Student: Which surface of the target does the binder cover?

Tutor: A mostly helical patch and its neighbouring loops, on a TIGR03086 family protein from Micromonospora. The structures are predictions, and each change in binding is a computer model's judgement of them, not a measurement.

Student: The target's sequence is: MDDIADRYLRRSDAFARTVAAVPATAWGDPTPCGEWTVRDLVAHVVEMNGVHLGRAGARTRSGPPVADDPLGAFRSIRDQVRDALADSAVAGARVGGRLGDWTYAEVIDRAIGMELVVHHWDLARALGRRARIDLADVDHLWRTVELVGEDEVRFGFGPAVPPPPGADEQARLLAHLGRHDDGR

The starting design, an 89-residue minibinder, is: MIVINPFGDGIQIVIRKDGKIYTAFLFASKGKKVHVFFYADDEEEVEEVAEEVKEVVKKLFPDAEIEEYLAPSLAEMMAHRRKLKKEEE

Structure prediction before any mutation:
């Protein structure tokens, strides 16, 4: 059984742990994402994780402002997404638009899941920490790239870069998503 | 049916009509300016809900100077909004 909710909770819990480890002095540090600081990156992830809740028919609530409490902000959105995935009417709602004929659960598992995993790697890199993407997630993300489409990938992650020599499966995926993974 | 949700430091408007959902985002700026992003593929889609969205904006911000943007991608919208915030700082 492929459990979208379990995958989302695993991915979001991992992101939250890394956010909790951000030193107070690091929030202004650069990230691999163009001109984004650590603060900008976390704010983006919080917003993207929550952006489809209302479109799926869930009632939303405000968390703390990301600027004041980034971890609390992410946990608030993560809990709302968890609850939305547990509500069959919300999870099965068609969210429409540019993502095609996807349910809310599929949007979370595909577009949002990809952002969550890749931006977790970006955050870890910005902190000088090693992040490994599980091989099952690498495989899942390649299928996600195909489903989301090239235009959305380019818009979210920028142009692809050449993989480094001897790239493993993670480094090849990340190169397609514009990231240089030197294995550290 | 129109639902108004908080979204970060702004507001998300979700409109359901004729079996479709339409989404717009409102961000108040310095002075009377309100930035309105329509999550839509083209201007025809915007026109389907433009009056409803403007009515919500006027109710929330009666003296608003509305600036409208087409955002076919939510990631594009987020990037554009972030750029506007930096320009105001």
């Amino acid at each position: 059984m492929d459990d979208i909710a379990d995958r989302y909770l695993r991915r979001s819990d991992a992101f939250a742990r890394t956010v909790a480890a951000v030193p107070a002095t690091a929030w202004g540090d650069p990230t691999p994402c163009g001109e984004w600081t650590v603060r900008d990156l976390v704010a983006h992830v919080v917003e993207m994780n929550g952006v489809h809740l209302g479109r799926a028919g869930a009632r939303t609530r405000s968390g703390p402002p990301v600027a004041d409490d980034p971890l609390g902000a992410f946990r608030s959105i993560r809990d709302q997404v968890r609850d939305a995935l547990a509500d069959s009417a919300v999870a099965g709602a068609r969210v429409g638009g540019r993502l095609g004929d996807w349910t809310y659960a599929e949007v979370i598992d595909r577009a949002i899941g990809m952002e969550l995993v890749v931006h977790h790697w970006d955050l870890a890199r910005a902190l000088g920490r090693r992040a490994r993407i599980d091989l099952a997630d690498v495989d899942h993300l390649w299928r996600t790239v195909e489903l989301v489409g090239e235009d959305e990938v380019r818009f979210g992650f920028g142009p692809a870069v050449p993989p480094p020599p001897g790239a493993d499966e993670q480094a090849r995926l990340l190169a397609h998503l514009g990231r240089h993974d030197d294995g550290r | 049916m129109i639902v108004i949700n908080p979204f970060g430091d702004g507001i998300q408007i979700v409109i359901r009509k004729d079996g479709k959902i339409y989404t717009a985002f409102l961000f108040a700026s310095k002075g009377k300016k309100v930035h309105v992003f329509f999550y839509a593929d083209d201007e025809e889609e915007v026109e389907e809900v433009a009056e409803e969205v403007k009515e919500v904006v006027k109710k929330l911000f009666p003296d608003a100077e509305i600036e409208e943007y087409l955002a076919p991608s939510l990631a594009e919208m987020m990037a554009h909004r972030r750029k506007l915030k930096k320009e105001e700082e």

Substitutions are always in the binder, and each round is compared with the running best. The first is p.Ile21Phe + p.Arg81Tyr. Ile21, on a strand, rests against target Arg55, while Arg81, on a helix, forms a salt bridge with target Glu47. What happens?

Tutor: The pair is predicted to weaken binding sharply. No reliable pose emerges, so any explanation is inference: phenylalanine may crowd Arg55, and tyrosine cannot keep the charge pairing.

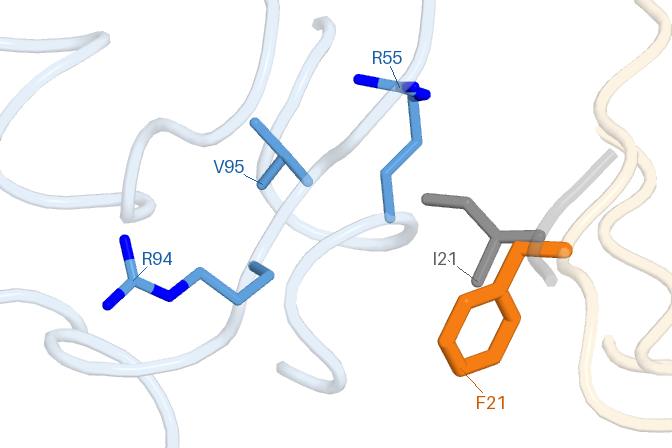
Binder p.Ile21Phe near target Arg55, Arg94 and Val95, with the old side chain gray, the new one orange and target residues blue. Here and below, any dashes link polar atoms that lie close in one sampled model; a bond that most other predictions lack is treated as absent in the text.

Student: Next is p.Phe7Arg + p.Glu76Arg. The loop residue Phe7 lies on target Glu47 and Val51, and helical Glu76 on target Phe155.

Tutor: Predicted binding weakens greatly, and the binder's placement becomes uncertain. Arginine may be a poor replacement for a ring covering a nonpolar valine, though the charge reversal could also matter.

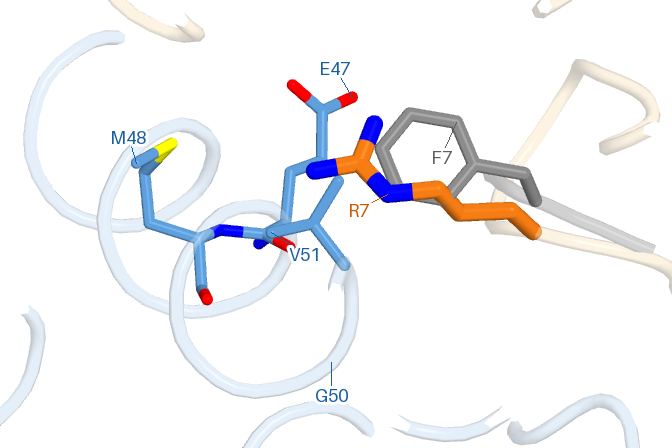
Binder p.Phe7Arg beside target Glu47 and Val51.

Student: What about p.Thr23Glu + p.Arg81Lys? Thr23, on a strand, touches and hydrogen-bonds to target Arg55, and Arg81 pairs with target Glu47.

Tutor: Binding is predicted to stay about the same, so the starting design remains the running best. Glu23 forms a salt bridge with Arg55, while Lys81 finds no lasting partner. Gain and loss may cancel, although other contacts shift too.

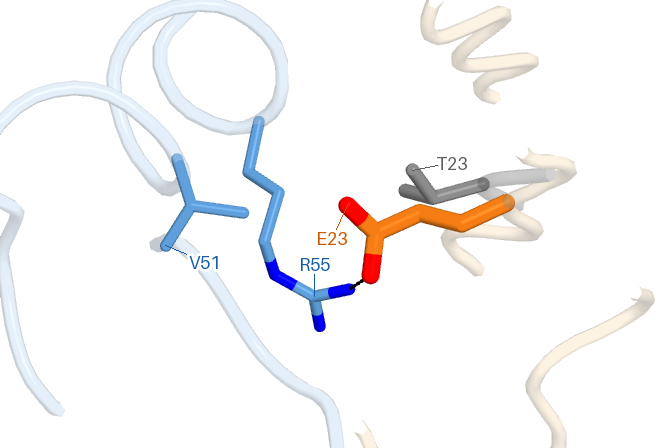
Binder p.Thr23Glu with target Val51 and Arg55.

Student: Then p.Gln12Leu + p.Ile21Leu + p.Phe25Val, all on strands? Gln12 hydrogen-bonds to the backbone of target Val51, Phe25 leans on that valine, and Ile21 meets target Arg55.

Tutor: These are predicted to weaken binding severely, leaving no trustworthy pose. Leucine's side chain cannot make the hydrogen bond, and valine probably covers less than the ring did.

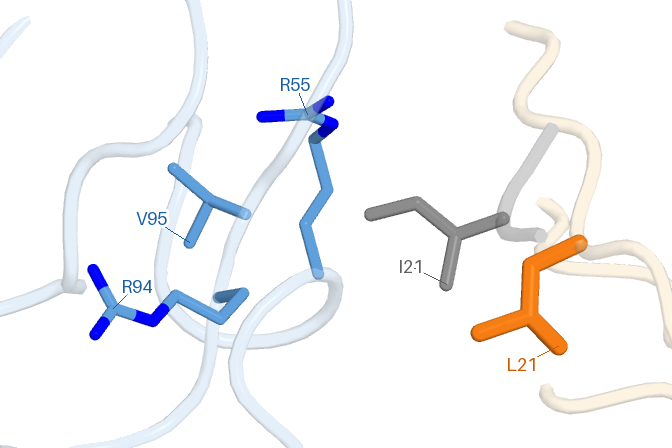
Binder p.Ile21Leu near target Arg55 and Val95.

Student: How does p.Tyr39Leu + p.Asp41Gln + p.Arg81Ser fare? The strand residue Tyr39 lies against target Arg55, Asp41 grazes target Arg98 from a loop, and Arg81 bridges to target Glu47.

Tutor: Modelled binding is far weaker, with no dependable docking. Aromatic rings suit arginine's flat, charged end, so losing tyrosine may hurt, but the salt bridge is removed as well.

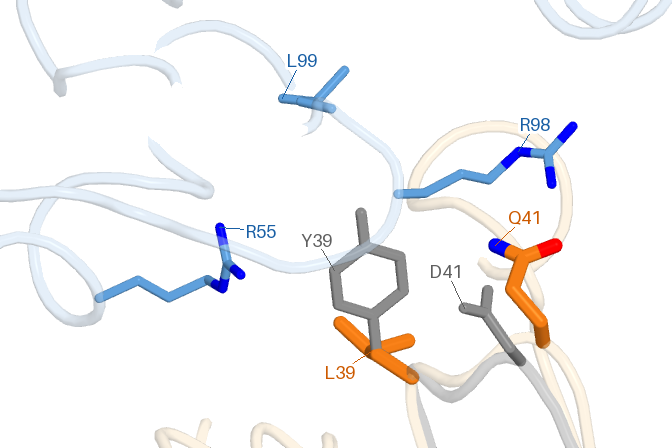
Binder p.Tyr39Leu + p.Asp41Gln near target Arg55 and Arg98.

Student: Now p.Asn5Asp + p.Phe25Val + p.Tyr39Trp. Asn5, on the first strand, hydrogen-bonds to target Thr60. Phe25 contacts target Val51, and Tyr39 target Arg55.

Tutor: Again they are predicted to weaken binding greatly, and the complex is uncertain. Aspartate lacks asparagine's hydrogen-bond donor, though either change in size could be responsible.

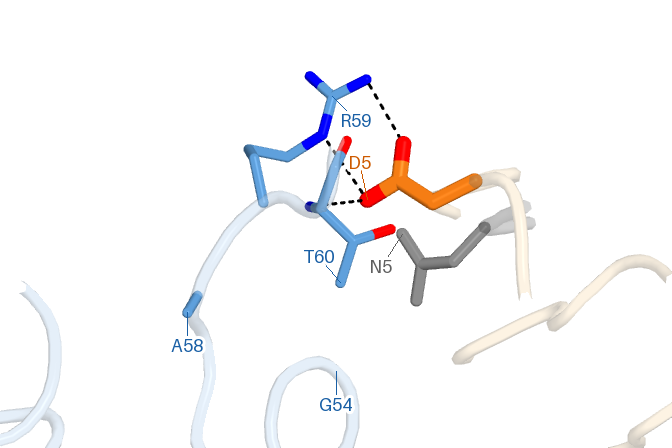
Binder p.Asn5Asp beside target Ala58, Arg59 and Thr60.

Student: And p.Asn5Tyr + p.Arg82Lys? Asn5 bonds to target Thr60, while helical Arg82 only brushes target Trp36, Asp40 and His44.

Tutor: The prediction is much weaker binding, without a settled pose. Lysine keeps the charge, so I suspect tyrosine fits poorly against the target's loop, but the pair doesn't prove it.

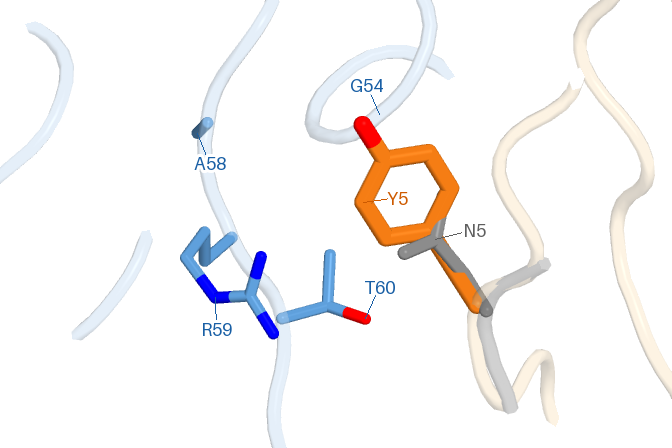
Binder p.Asn5Tyr beside target Ala58, Arg59 and Thr60.

Student: In p.Arg16Met + p.Glu76Lys, the strand residue Arg16 starts out hydrogen-bonded to the backbone of target Gly54 and Arg55, and Glu76 touches target Phe155. What follows?

Tutor: Binding is expected to weaken heavily, and no convincing arrangement appears. Methionine cannot donate those bonds, and a positive charge at binder position 76 may be unwelcome.

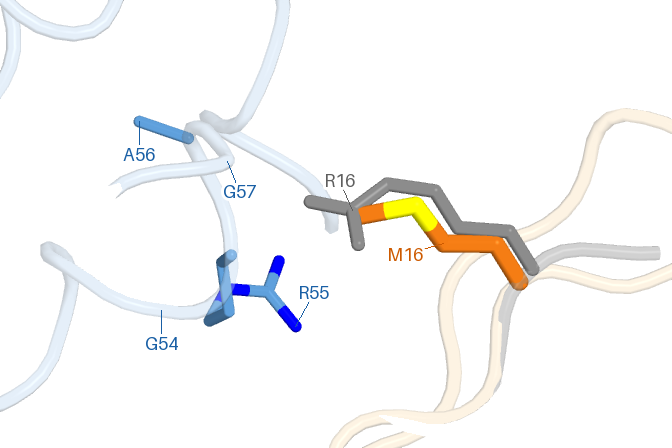
Binder p.Arg16Met near target Gly54 and Arg55.

Student: Consider p.Phe7Ile + p.Ile21Gly + p.Thr23Trp. Phe7 covers target Glu47 and Val51, and the other two meet target Arg55.

Tutor: Together they are predicted to weaken binding drastically, with the pose left in doubt. Removing one side chain and enlarging another probably spoils the fit around Arg55.

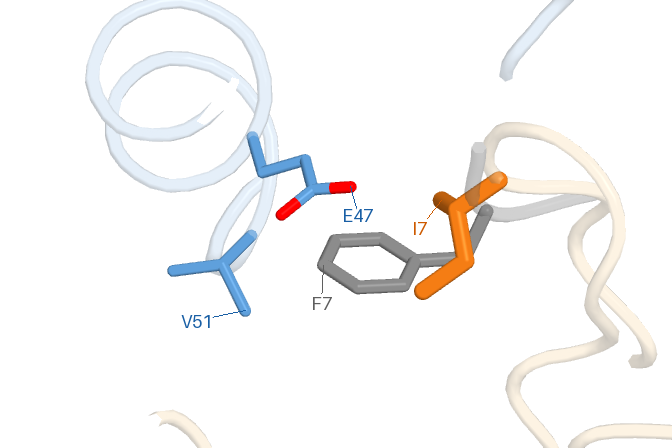
Binder p.Phe7Ile with target Glu47 and Val51.

Student: What of p.Ile21Leu + p.Thr23Asn + p.Arg82Gln? Ile21 and Thr23 contact target Arg55, and Arg82 skims target Trp36, Asp40 and His44.

Tutor: Computed binding weakens steeply, and there is no firm pose to inspect. Isoleucine and threonine branch close to the backbone, which suits strands, so replacing both might loosen the sheet.

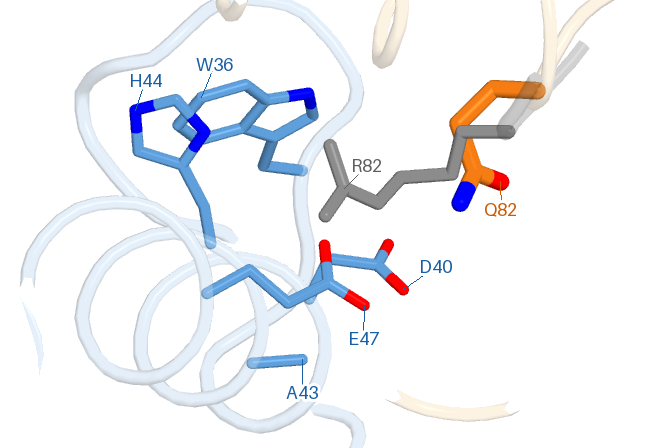
Binder p.Arg82Gln near target Trp36, Asp40 and His44.

Student: Next, p.Tyr39Thr + p.Lys86Asn. Tyr39 rests on target Arg55, and helical Lys86 just reaches target Glu35 and Asp40.

Tutor: This is predicted to weaken binding by a wide margin, with no clear placement. Leucine, tryptophan and threonine at binder position 39 have all appeared in losing designs, suggesting tyrosine fits particularly well, though each had company.

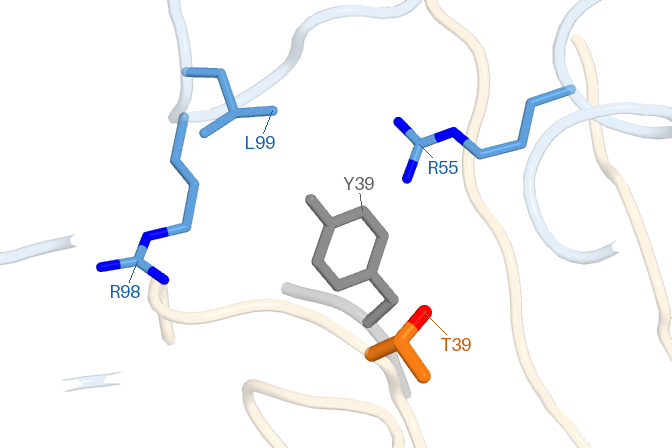
Binder p.Tyr39Thr near target Arg55 and Arg98.

Student: How about p.Val3Ile + p.Leu74Ile? Val3, on the first strand, has no consistent target contact, and helical Leu74 sits on target Val51.

Tutor: These are predicted to strengthen binding, and both carry forward into a new running best. Ile3 reaches target Gly57 and Arg59, while Ile74 touches Met48 as well as Val51. Binder Asn5 adds hydrogen bonds to the backbone of target Ala58 and Thr60, although binder Arg16 loses its bond to Gly54. Snugger nonpolar packing probably helps, but neither substitution can be credited alone.

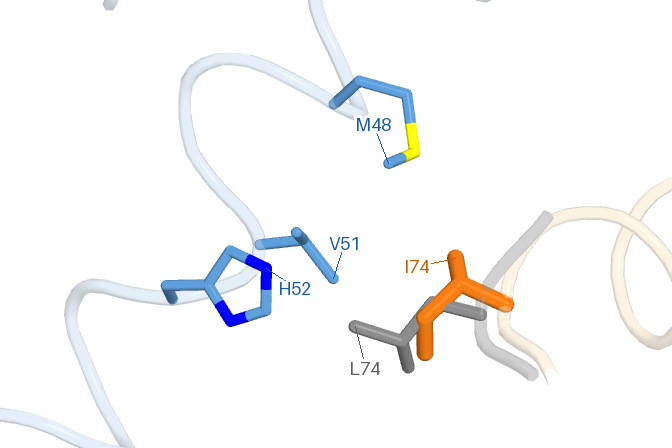
Binder p.Leu74Ile with target Met48, Val51 and His52.

Student: From there, p.Asn5Tyr + p.Arg16Trp + p.Ile21Tyr? Asn5 bonds to the target backbone at Ala58 and Thr60, and Arg16 at Arg55 and Arg94. Ile21 touches target Arg55 and Val95.

Tutor: Predicted binding becomes far weaker, with no credible pose. The bulky rings probably disrupt close packing and displace the bonds to the backbone.

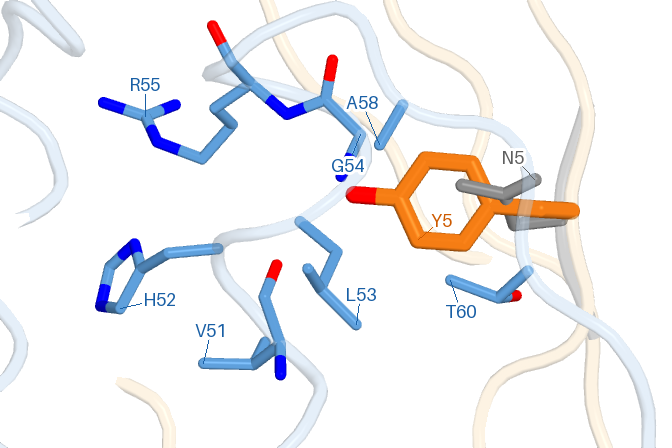
Binder p.Asn5Tyr near target Gly54, Ala58 and Thr60.

Student: Then p.Gln12Glu + p.Lys86Glu. Gln12 bonds to the backbone of target Val51, and Lys86 lightly touches target Glu35.

Tutor: They are predicted to weaken binding greatly. Glu12 loses the bond and merely grazes target His52 and Gly54. Glu86 sits near target Glu35, and binder Asp9 now approaches target Glu47. A missing donor and repulsion between acids are plausible causes.

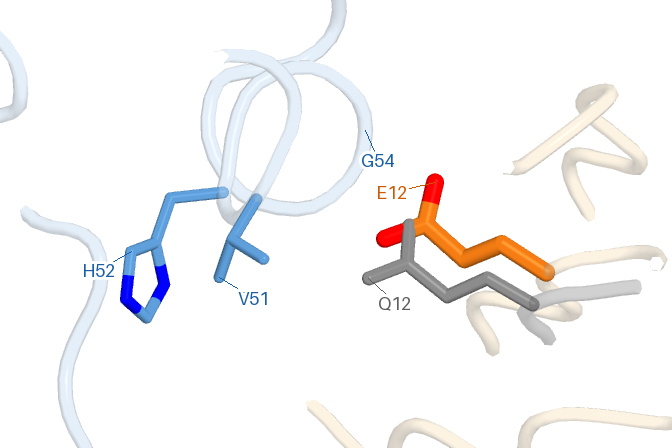
Binder p.Gln12Glu with target Val51, His52 and Gly54.

Student: What happens with p.Ile11Tyr + p.Pro72Val + p.Arg82Phe? Ile11, on a strand, makes no regular target contact, Pro72 brushes target Arg98 from a loop, and Arg82 now rests on target Trp36.

Tutor: The model predicts stronger binding, and all three enter the running best. Phe82 lies against target Glu35, Trp36 and Asp40, whereas Tyr11 and Val72 have no stable hold on the target. A ring beside tryptophan is the likeliest explanation, though the others might help by shaping the binder.

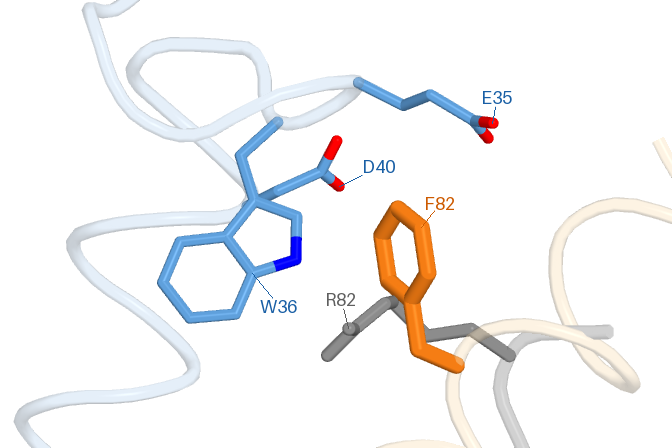
Binder p.Arg82Phe with target Glu35, Trp36 and Asp40.

Student: And p.Gln12His + p.Ala75Asp + p.Met78Phe? Gln12 bonds to target Val51. On the helix, Ala75 touches target Phe155, and Met78 target Glu47 and Met48.

Tutor: This set is predicted to weaken binding, so the running best stands. Phe78 spreads onto target His44 and Val51 too, but His12 loses the hydrogen bond. Asp75 still touches Phe155, yet lies near target Glu115 and Glu152. Those costs may outweigh any extra packing.

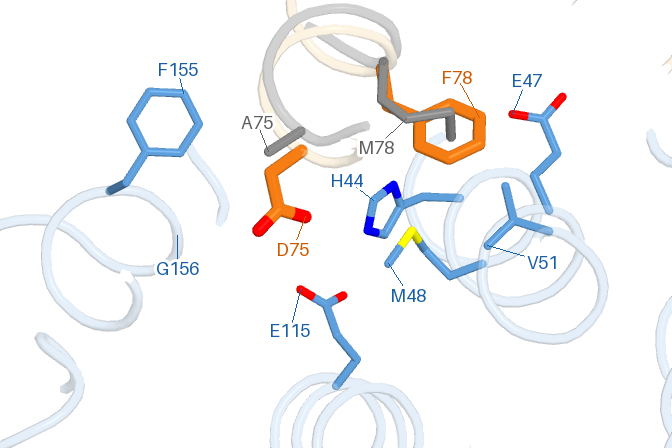
Binder p.Met78Phe + p.Ala75Asp near target His44, Glu47, Met48, Val51, Glu115 and Phe155.

Student: Which design is best overall?

Tutor: The one carrying p.Val3Ile + p.Ile11Tyr + p.Pro72Val + p.Leu74Ile + p.Arg82Phe. Its interface is modelled confidently, and it is predicted to bind far more strongly than the start.

Its sequence is: MIIINPFGDGYQIVIRKDGKIYTAFLFASKGKKVHVFFYADDEEEVEEVAEEVKEVVKKLFPDAEIEEYLAVSIAEMMAHRFKLKKEEE

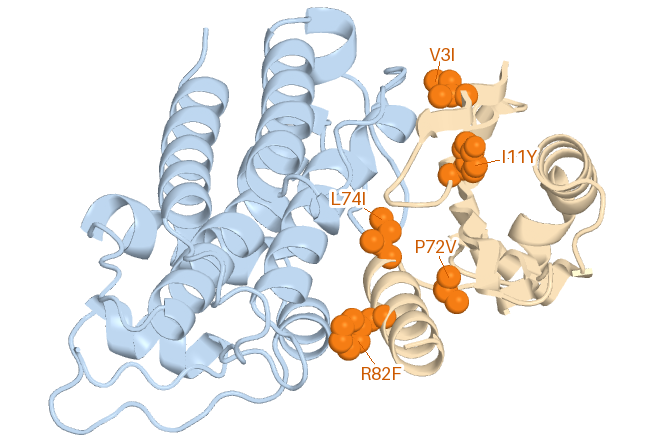
The final complex, with the target pale blue, the binder pale orange and side chains that differ from the start as orange spheres.

Student: So what does this target want from a binder?

Tutor: The predictions favor nonpolar cover over target Met48 and Val51, supplied between them by binder Phe7, Phe25, Ile74 and Met78. Around target Arg55 they favor binder Ile21 and Tyr39, with threonine at 23, or possibly glutamate. Binder Asn5, Gln12 and Arg16 provide hydrogen-bond donors for the target's backbone.

At the edges, they favor binder Ile3 against target Gly57 and Arg59, and binder Phe82 beside target Trp36. Binder Arg81 and Lys86 supply positive partners for target Glu47 and Asp40.

They disfavor acids at binder positions 12, 75 and 86, positive charge at 7 and 76, and reshaping positions 5, 21, 25 and 39. Since every round combines substitutions, each single-position preference remains an inference.